Researcher: The binder covers a helical surface of PhoU, the phosphate-specific transport system accessory protein from Nitrospirota, where hydrophobic side chains lie among charged ones.

The target sequence is: MHLKEREFAELKGKIQKMGILVEDAVRNSVISLLERDVEHAQKIKEGDALINTFDNELDEYCIKLIALRQPVAKDLRLITTAMKITTDLERIADNAANIANRTIELADERYIAVHVSFPVLRDITCGMVRDSVGSFIKEETSLAFDVMSRDKEVDAINEKVLHDLITMMLHDCDSAIPATKLSYISRYLERIGDHATNIAEMVIYMTEGEMIRHRADKDAFNINALKR

The starting 88-residue minibinder is: GLEEFMLENGKKQEELLKKYIETEEDLELYEKSKKNLKKAVKIFMKYYKSLESEEEKKEFEDLIKLILKQAMKNAEKYIEEKKKEYKQ

Computed backbone of the complex, before any changes:
């Protein structure tokens, strides 16, 4: 096995491991909300430091690969895309920690029921995170497009959640503050979905950049057909 | 700032809903909504003033903008649904 192949497999392995950690943080942050488990939520907040450490290790590894191998074209695009993906993964983890923080705050508020759509939002956003990273690992544009198609469903569900929370506030103004905190959580889930689509878009751009280069070698002036 | 923004948006919502009061039920809902909105503004301002950091205040301001935008959409949807009921 060539040394270069091992290094790129290691990079992809590190990205996959970070993706799993981040997806687990999202899943568990919503589970802690649904169960009102403050101790679990506190552990998720504390775990954000581990993800940040892993982010730094990935950055250092990417810089080391660039310095050591002086990669060009496709290989440089892969490494720089990995660095951009880790930024979005870190943002997803931040939002998961924010969900956990609001869960802790809700323990001090008047109880209101969590909207029935939160488990659905959890499952969709977790799937988007997993599949966005998977699209990078497999270099699979079809999976990346599938992730982007799910964003509209997240947006629609979040609009319904916010609609219903506002209706609750109007009927019972004593629910205003706990409903506001659930509205924050819905917004954090929407942001998680947005970051997953950013990852998918970067995979498409990385892959299309290579396809555009190959097409330009053959069909020098059909650049507009490659814009999407 | 924020209190004035909420009151101005609440007034716009009230004026929209007031145009489409056709039944006693519509009026009761309008008056309840108006009263509860006024109370909610007070609750939100008390919470806002309790926030310690500019970052927390900024996040709350951004959330209130989203809430008020959605509240206007809810009012528009309510009116659209009432129009359908009267045409059926």
């Amino acid at each position: 096995m060539h040394l270069k192949e091992r290094e790129f497999a290691e990079l992809k392995g590190k990205i996959q491991k970070m993706g799993i950690l981040v997806e687990d943080a999202v899943r568990n942050s919503v589970i802690s909300l649904l169960e009102r488990d403050v101790e679990h939520a506190q552990k998720i907040k504390e775990g954000d430091a581990l993800i940040n450490t892993f982010d730094n290790e990935l950055d250092e590894y990417c810089i080391k690969l660039i310095a050591l191998r002086q990669p060009v074209a496709k290989d440089l695009r892969l490494i720089t895309t990995a660095m951009k993906i880790t930024t979005d993964l870190e943002r997803i983890a931040d939002n998961a920690a924010n969900i956990a923080n609001r869960t802790i705050e809700l323990a001090d508020e008047r109880y209101i029921a969590v909207h029935v759509s939160f488990p659905v939002l959890r499952d969709i956003t977790c799937g988007m995170v997993r599949d966005s990273v998977g699209s990078f690992i497999k270099e699979e544009t079809s999976l990346a497009f599938d992730v982007m198609s799910r964003d509209k469903e997240v947006d629609a569900i979040n609009e319904k959640v916010l609609h219903d929370l506002i209706t609750m506030m109007l009927h019972d103004c004593d629910s205003a503050i706990p409903a506001t905190k659930l509205s924050y959580i819905s917004r954090y889930l929407e942001r998680i979905g947005d970051h997953a689509t950013n990852i998918a878009e970067m995979v498409i751009y990385m892959t299309e950049g290579e396809m555009i280069r190959h097409r330009a070698d053959k069909d020098a002036f059909n650049i507009n057909a490659l814009k999407r | 700032g924020l209190e004035e923004f909420m009151l101005e948006n609440g007034k716009k919502q009230e004026e929209l809903l007031k145009k489409y009061i056709e039944t006693e039920e519509d009026l009761e809902l309008y008056e309840k909504s108006k009263k509860n909105l006024k109370k909610a503004v007070k609750i939100f301002m008390k919470y806002y003033k309790s926030l310690e950091s500019e970052e927390e205040k900024k996040e709350f301001e951004d959330l209130i903008k989203l809430i008020l935008k959605q509240a206007m959409k809810n009012a528009e949807k309510y009116i659209e649904e009432k129009k359908k009921e009267y045409k059926q």

Modeller: The structures and binding outcomes here all come from computational prediction, not measurement. Binder helix 2 covers the target from Leu170 to Lys181, while helix 3 runs past Ile166 and Tyr184 and reaches Arg102. Every residue we name above 100 is the target's; the rest are the binder's. Each mutant is built on the baseline, the best design so far, and replaces it only if predicted to bind better.

Researcher: Take alanine in place of Glu59, valine in place of Ile67, phenylalanine in place of Gln70 and leucine in place of Lys73. Glu59 pairs with Arg102, Ile67 and Gln70 touch Ile166, and Lys73 grazes Glu159. Should these go into affinity maturation?

Modeller: No; they seem to undermine predicted binding. Val67 and Phe70 still meet Ile166, but the binder shifts and Ala59 cannot form the salt bridge. That loss may contribute, though the substitutions are not separated.

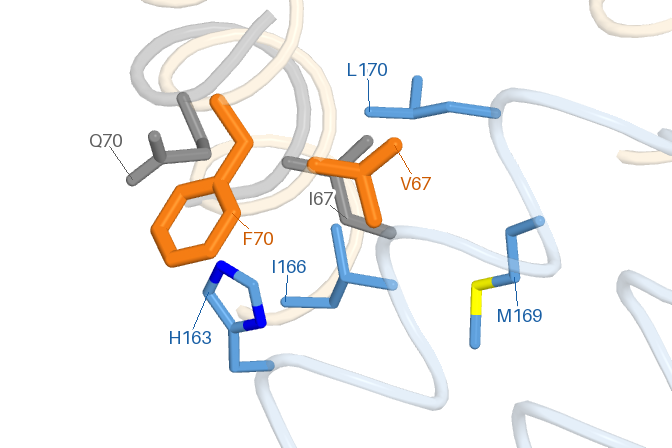
Phenylalanine in place of Gln70 and valine in place of Ile67 near His163 and Ile166, with old side chains gray and overlaid on the new pose, new ones orange and target residues blue. Each close-up shows one of several predicted models, with close polar atoms joined by dashes; only those that persist from model to model count as bonds in the text.

Researcher: Report the expected outcome of serine in place of Thr23, leucine in place of Phe60, histidine in place of Leu63 and aspartate in place of Asn74. Thr23 is a loop residue off the interface, Phe60 and Leu63 rest on Thr180, and Asn74 hydrogen-bonds to the His163 backbone.

Modeller: Binding is likely impaired. Asp74 bonds to His163, but Leu60 loses Thr180 and His63 loses Ser183, suggesting poorer hydrophobic packing along that helix.

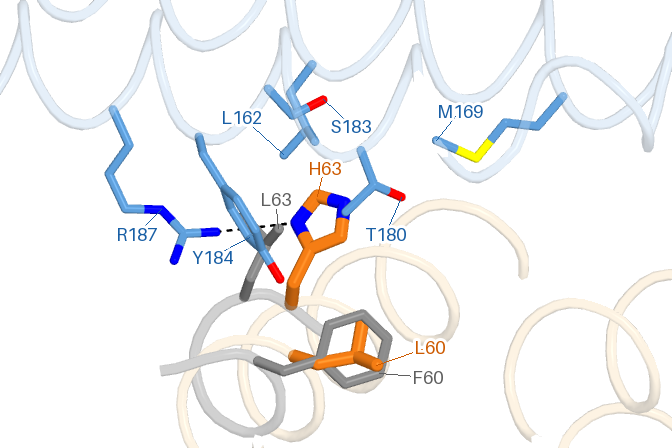
Histidine in place of Leu63 and leucine in place of Phe60, near Thr180, Ser183 and Tyr184.

Researcher: Imagine tyrosine in place of Gln13, glutamate in place of Leu66, lysine in place of Gln70 and aspartate in place of Asn74. Gln13 has no lasting contact; the others touch Arg187, Ile166 and His163, respectively. How would affinity compare?

Modeller: Predicted affinity is roughly unchanged. Tyr13 reaches Leu170, Glu66 pairs with Arg187 and Lys70 with Glu159. The new salt bridges may only repay the cost of drawing charges out of water.

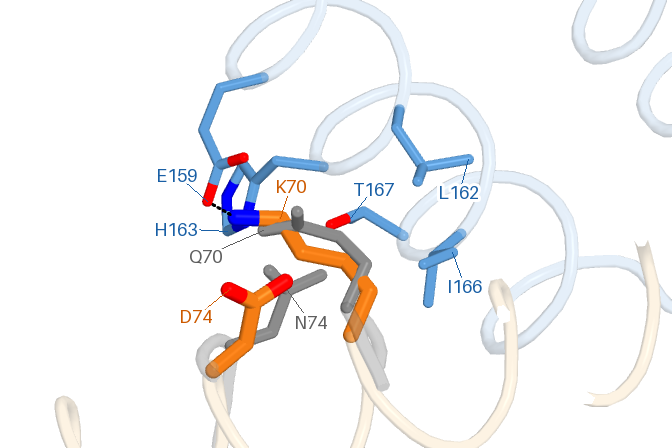
Lysine in place of Gln70 and aspartate in place of Asn74, near Glu159 and His163.

Researcher: Leu17, in helix 1, has no stable target contact. Should isoleucine in place of Leu17 go forward?

Modeller: It is optional; modelled binding seems unaffected, so the baseline stays. Isoleucine also stays off the target, which probably explains this.

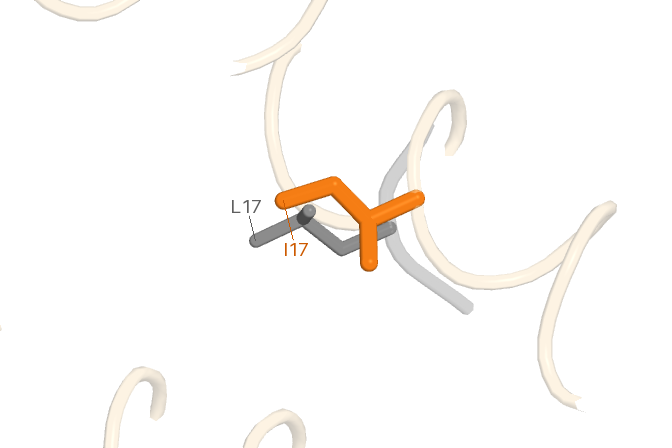
Isoleucine in place of Leu17, with no target residue nearby.

Researcher: What do you expect from valine in place of Ile43, phenylalanine in place of Tyr47, methionine in place of Leu66 and asparagine in place of Gln70? Ile43 and Tyr47 hold helix 2 against Ile177; Leu66 meets Arg187, and Gln70 meets Leu162 and Ile166.

Modeller: Binding is likely much impaired. The binder shifts, Val43 leaves Cys173 and Ile177, and Asn70 moves to Glu159, although Phe47 retains Ile177. Shortening side chains on both helices may loosen the fit.

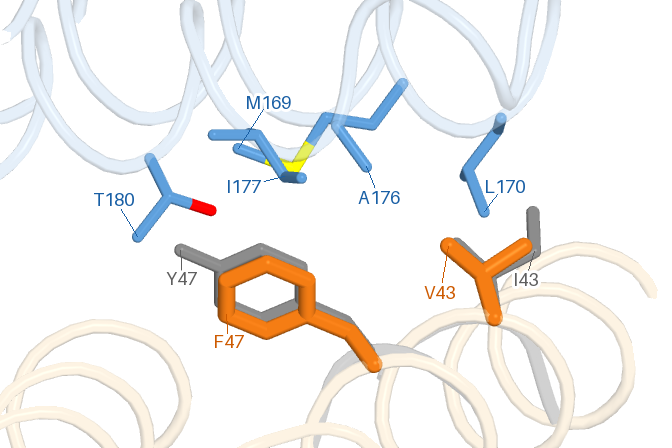
Phenylalanine in place of Tyr47 and valine in place of Ile43 near Met169 and Ile177, with the old binder overlaid on the new pose.

Researcher: Suppose the only change is leucine in place of Glu59, which pairs with Arg102, hydrogen-bonds to Tyr188 and lies against Tyr184. How does affinity compare?

Modeller: Predicted affinity is far lower. Leu59 touches Tyr184 and Arg187, but both polar links vanish and the pose shifts. The carboxylate apparently positions helix 3 in a way that hydrophobic contact cannot.

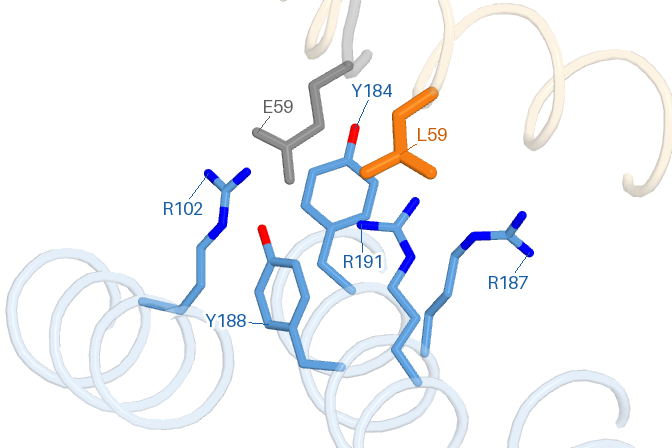
Leucine in place of Glu59, near Arg102, Tyr184 and Tyr188.

Researcher: Consider isoleucine in place of Glu59, leucine in place of Asp62, tyrosine in place of Ile67 and leucine in place of Gln70. Besides Glu59's links, Asp62 brushes Arg187 and the other two touch Ile166. Should these enter maturation?

Modeller: No; they seem to undermine predicted binding severely. Tyr67 and Leu70 reach Leu170 in a shifted pose, while Ile43 and Phe44 lose Ile177. Removing the carboxylate at 59 could suffice to explain it.

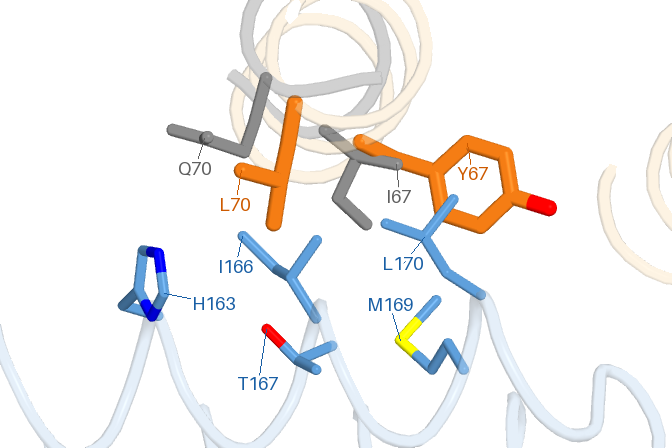
Leucine in place of Gln70 and tyrosine in place of Ile67 near Ile166 and Leu170, with the old binder overlaid on the new pose.

Researcher: Leu63 sits against Thr180, Ser183 and Tyr184. Report the expected outcome of tyrosine in place of Leu63.

Modeller: Binding is likely comparable to the baseline. Tyrosine keeps those neighbours and hydrogen-bonds to Thr180, while Phe60's backbone loses its bond to Tyr184. The gain and loss may cancel.

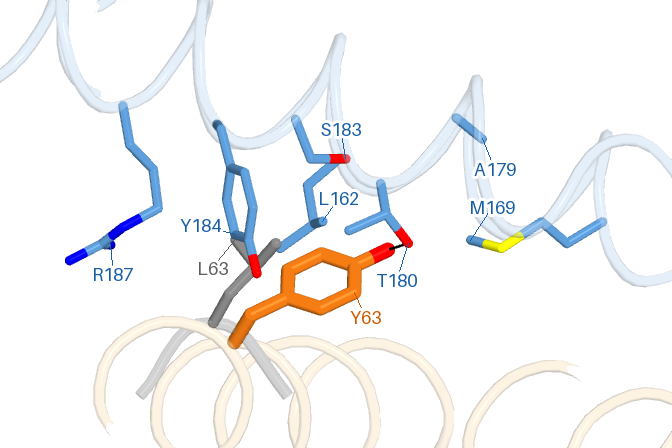
Tyrosine in place of Leu63, near Thr180, Ser183 and Tyr184.

Researcher: Imagine tyrosine in place of Phe60, asparagine in place of Leu66, glutamate in place of Gln70 and aspartate in place of Ala71. Phe60 touches Thr180, Leu66 touches Arg187, and the other two meet Ile166. What happens to affinity?

Modeller: It is computed to be far lower. The binder sits differently, with Tyr60 on Ile166, Asn66 and Glu70 disengaged, and Asp71 skimming Leu170 and His171. Acidic groups plausibly suit the hydrophobic Ile166 patch poorly, though no single cause is isolated.

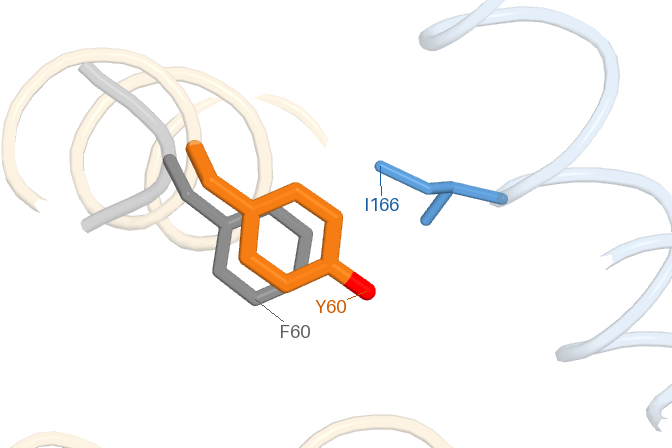
Tyrosine in place of Phe60 near Ile166, with the old binder overlaid on the new pose.

Researcher: Phe44, in helix 2, rests on Ala176 and Ile177. Is tyrosine in place of Phe44 worth including?

Modeller: It is optional; predicted binding seems unaffected, and phenylalanine stays. The ring keeps its contacts and the hydroxyl bonds to Thr180, while Leu66 loses Arg187. A hydrogen bond that replaces one to water may add little.

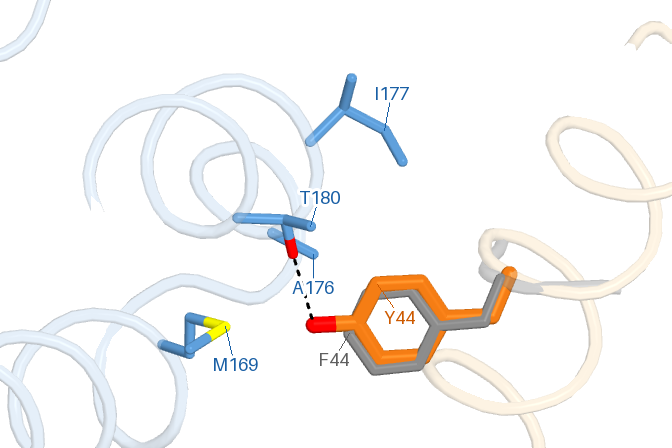
Tyrosine in place of Phe44, near Ala176, Ile177 and Thr180.

Researcher: Lys32, in helix 2, leans on His171. What is expected of glutamate in place of Lys32?

Modeller: Likely comparable binding. Glu32 has no lasting target contact, which suggests the His171 contact contributes little.

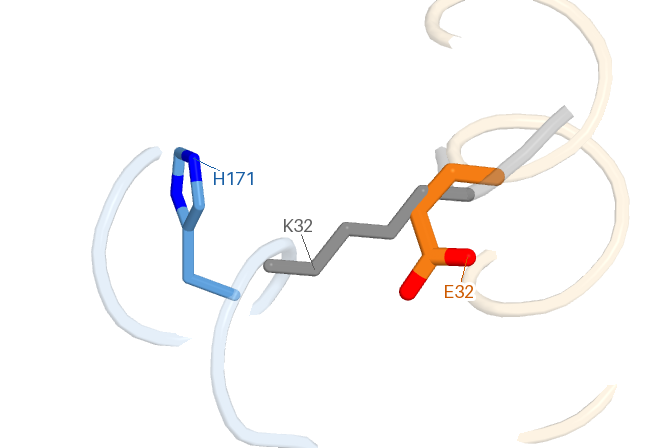
Glutamate in place of Lys32, near His171.

Researcher: Tyr47 lies against Ile177 and Lys181. How would affinity compare with just alanine in place of Tyr47?

Modeller: Predicted affinity is far lower. No reliable bound arrangement emerges, so new contacts cannot be described. Presumably a methyl group cannot replace the ring's broad packing surface.

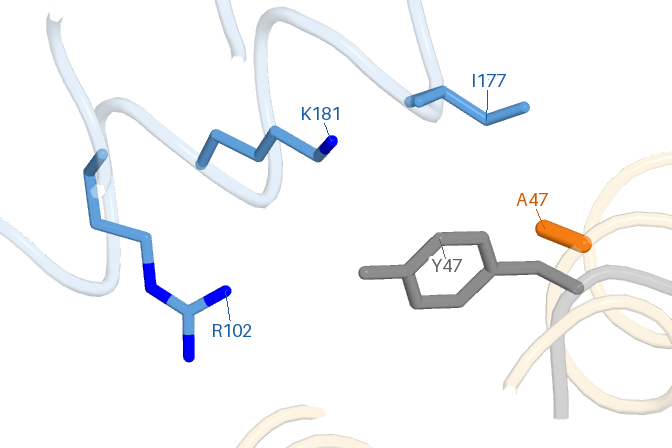
Alanine in place of Tyr47, with Arg102, Ile177 and Lys181.

Researcher: Ala40, in helix 2, only grazes Cys173. Should leucine in place of Ala40 go into maturation?

Modeller: Yes; it seems to boost predicted binding, and this mutant becomes the baseline. Leu40 nestles against Met169, Leu170 and Cys173, and Asn36 also gains Cys173, though Ala71 loses Ile166. The longer side chain probably covers a hydrophobic patch that alanine can hardly reach.

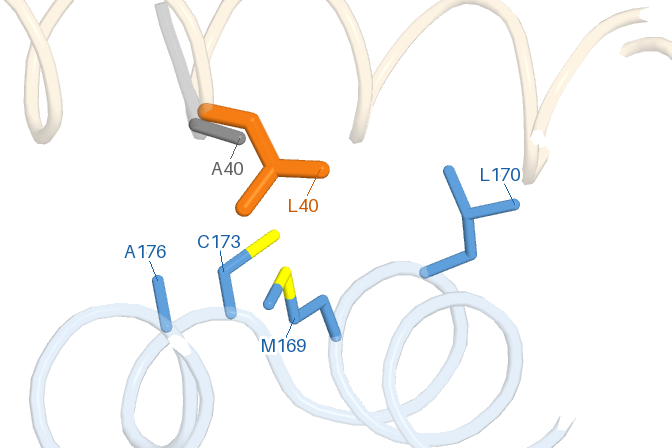
Leucine in place of Ala40, near Met169, Leu170 and Cys173.

Researcher: Report the expectation for arginine in place of Gln13, arginine in place of Asn36, phenylalanine in place of Tyr47 and arginine in place of Lys69. Gln13 brushes Leu170, Asn36 hydrogen-bonds to its backbone, Tyr47 covers Ile177 and Lys181, and Lys69 has no target partner.

Modeller: Binding is likely much impaired. Phe47 keeps its contacts and Arg13 and Arg69 make none, but Arg36 loses the backbone bond, as does Asn74 at His163. Arginine may be too long to stand in for Asn36, although the other substitutions could contribute.

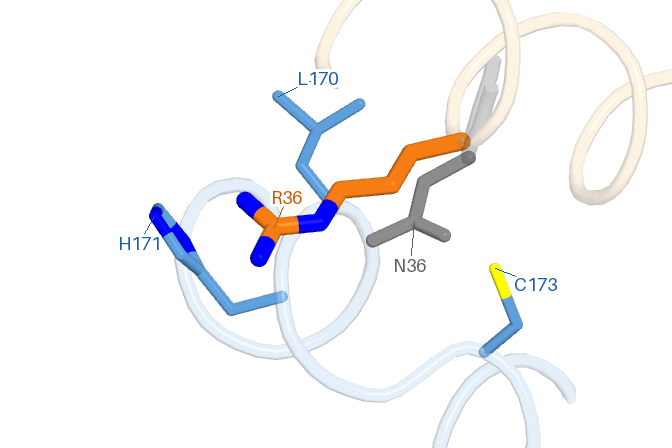
Arginine in place of Asn36, near Leu170, His171 and Cys173.

Researcher: Imagine threonine in place of Lys32, threonine in place of Ser33, tryptophan in place of Leu37 and valine in place of Leu66. In this baseline Lys32 skims His171, Ser33 and Leu37 lack stable contacts, and Leu66 touches Leu162. How does affinity compare?

Modeller: Predicted affinity is higher, and all four join the baseline. Thr32, Thr33 and Trp37 lightly touch Leu170, and Val66 meets Arg187. Phe44 trades Ala176 for Met169, Leu63 gains Arg187 and Gln70 gains His163. The interface may settle more snugly overall, but no one substitution can take the credit.

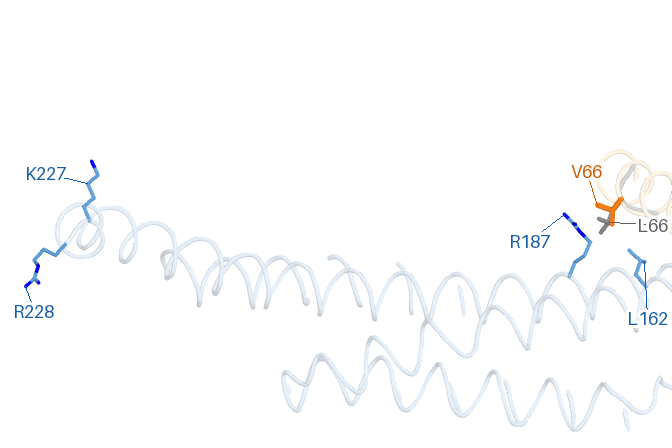
Valine in place of Leu66, near Leu162 and Arg187.

Researcher: Take leucine in place of Thr32, leucine in place of Glu59, isoleucine in place of Leu63 and alanine in place of Gln70. Thr32 brushes Leu170, Glu59 links Arg102 and Tyr188, Leu63 spans Thr180 to Arg187, and Gln70 covers Leu162, His163 and Ile166. Should these go forward?

Modeller: No; they seem to weaken modelled binding. Leu32 settles on Leu170 and His171, but Leu59 lacks the polar links, Ile63 loses Thr180 and Ala70 keeps only Leu162. Leu59 is a likely contributor, given its effect alone.

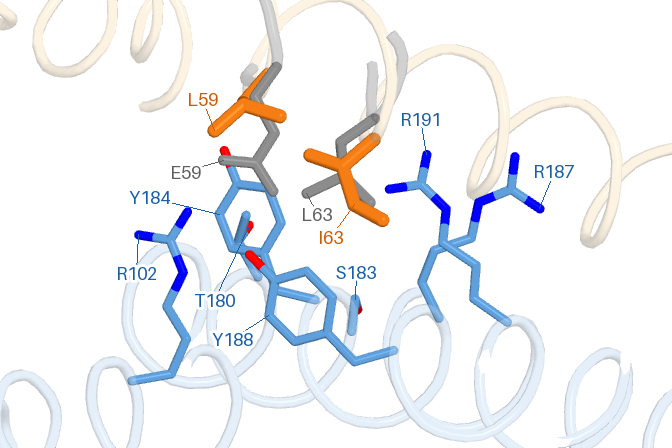
Isoleucine in place of Leu63 and leucine in place of Glu59, near Arg102, Thr180 and Tyr184.

Researcher: Lys73, in helix 3, now forms a salt bridge with Glu159. What do you expect from glutamine in place of Lys73?

Modeller: Binding is likely comparable. Gln73 scarcely reaches Glu159, while Thr32 gains contact with His171. This salt bridge appears dispensable, perhaps because water competes for both charges.

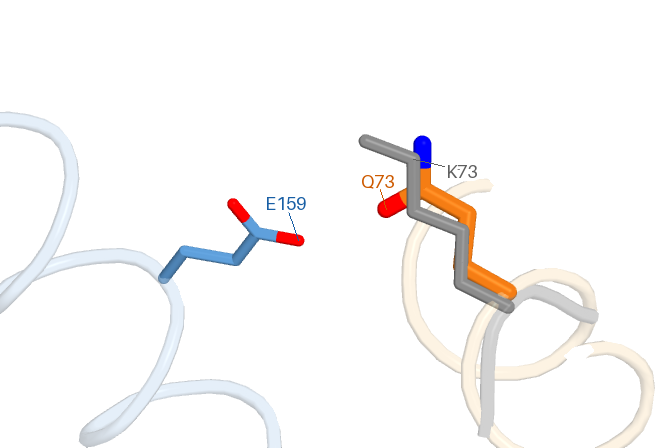
Glutamine in place of Lys73, near Glu159.

Researcher: Ile67 touches Ile166. How would affinity compare with only valine in place of Ile67?

Modeller: It is predicted to be roughly unchanged. Valine still meets Ile166, so the smaller branched side chain seems sufficient.

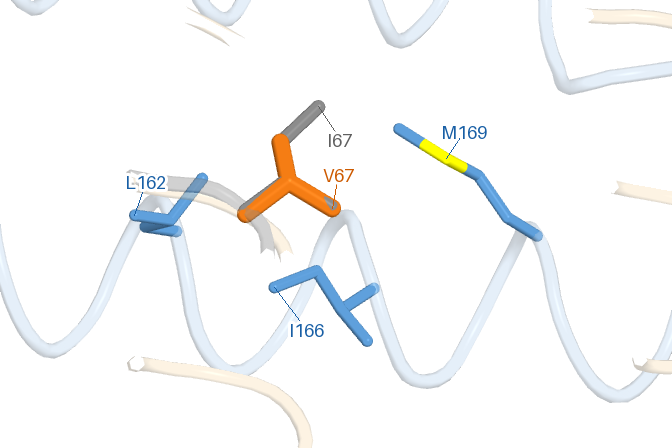
Valine in place of Ile67, near Leu162, Ile166 and Met169.

Researcher: Which design comes out best overall?

Modeller: The one combining Thr32, Thr33, Trp37, Leu40 and Val66, predicted to bind far better than the start, with a confidently modelled interface.

Its sequence is: GLEEFMLENGKKQEELLKKYIETEEDLELYETTKKNWKKLVKIFMKYYKSLESEEEKKEFEDLIKVILKQAMKNAEKYIEEKKKEYKQ

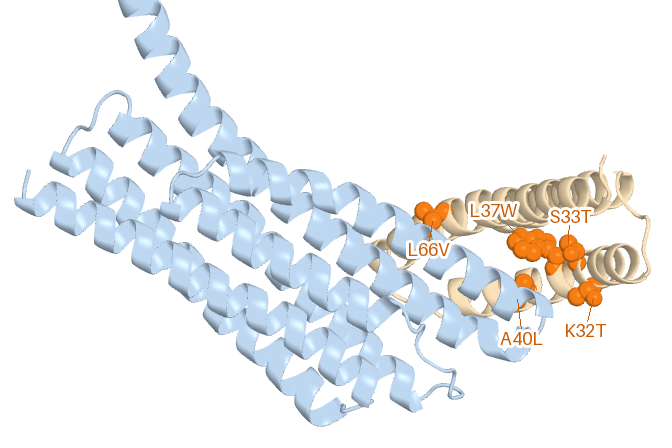
The final complex, with the target pale blue, the binder pale orange and side chains that differ from the start as orange spheres.

Researcher: What does this target want from a binder?

Modeller: The predictions favor hydrophobic packing from two helices, anchored by a charged contact. Single substitutions give the clearest support to glutamate at 59 for Arg102 and Tyr188, a large side chain such as tyrosine at 47 over Ile177 and Lys181, and leucine at 40 against Met169, Leu170 and Cys173. Combined mutants suggest, less firmly, keeping Asn36 for the Leu170 backbone, Ile43 and Phe60 for packing, and Thr32, Thr33, Trp37 and Val66 as a set.

Position 63 accepts leucine or tyrosine, 44 phenylalanine or tyrosine, and 67 isoleucine or valine, while the extra hydrogen bonds and salt bridges in the neutral mutants bring no clear predicted gain. The predictions argue against making 59 hydrophobic or cutting 47 down to alanine and, more tentatively, against arginine at 36 or acidic side chains facing Ile166.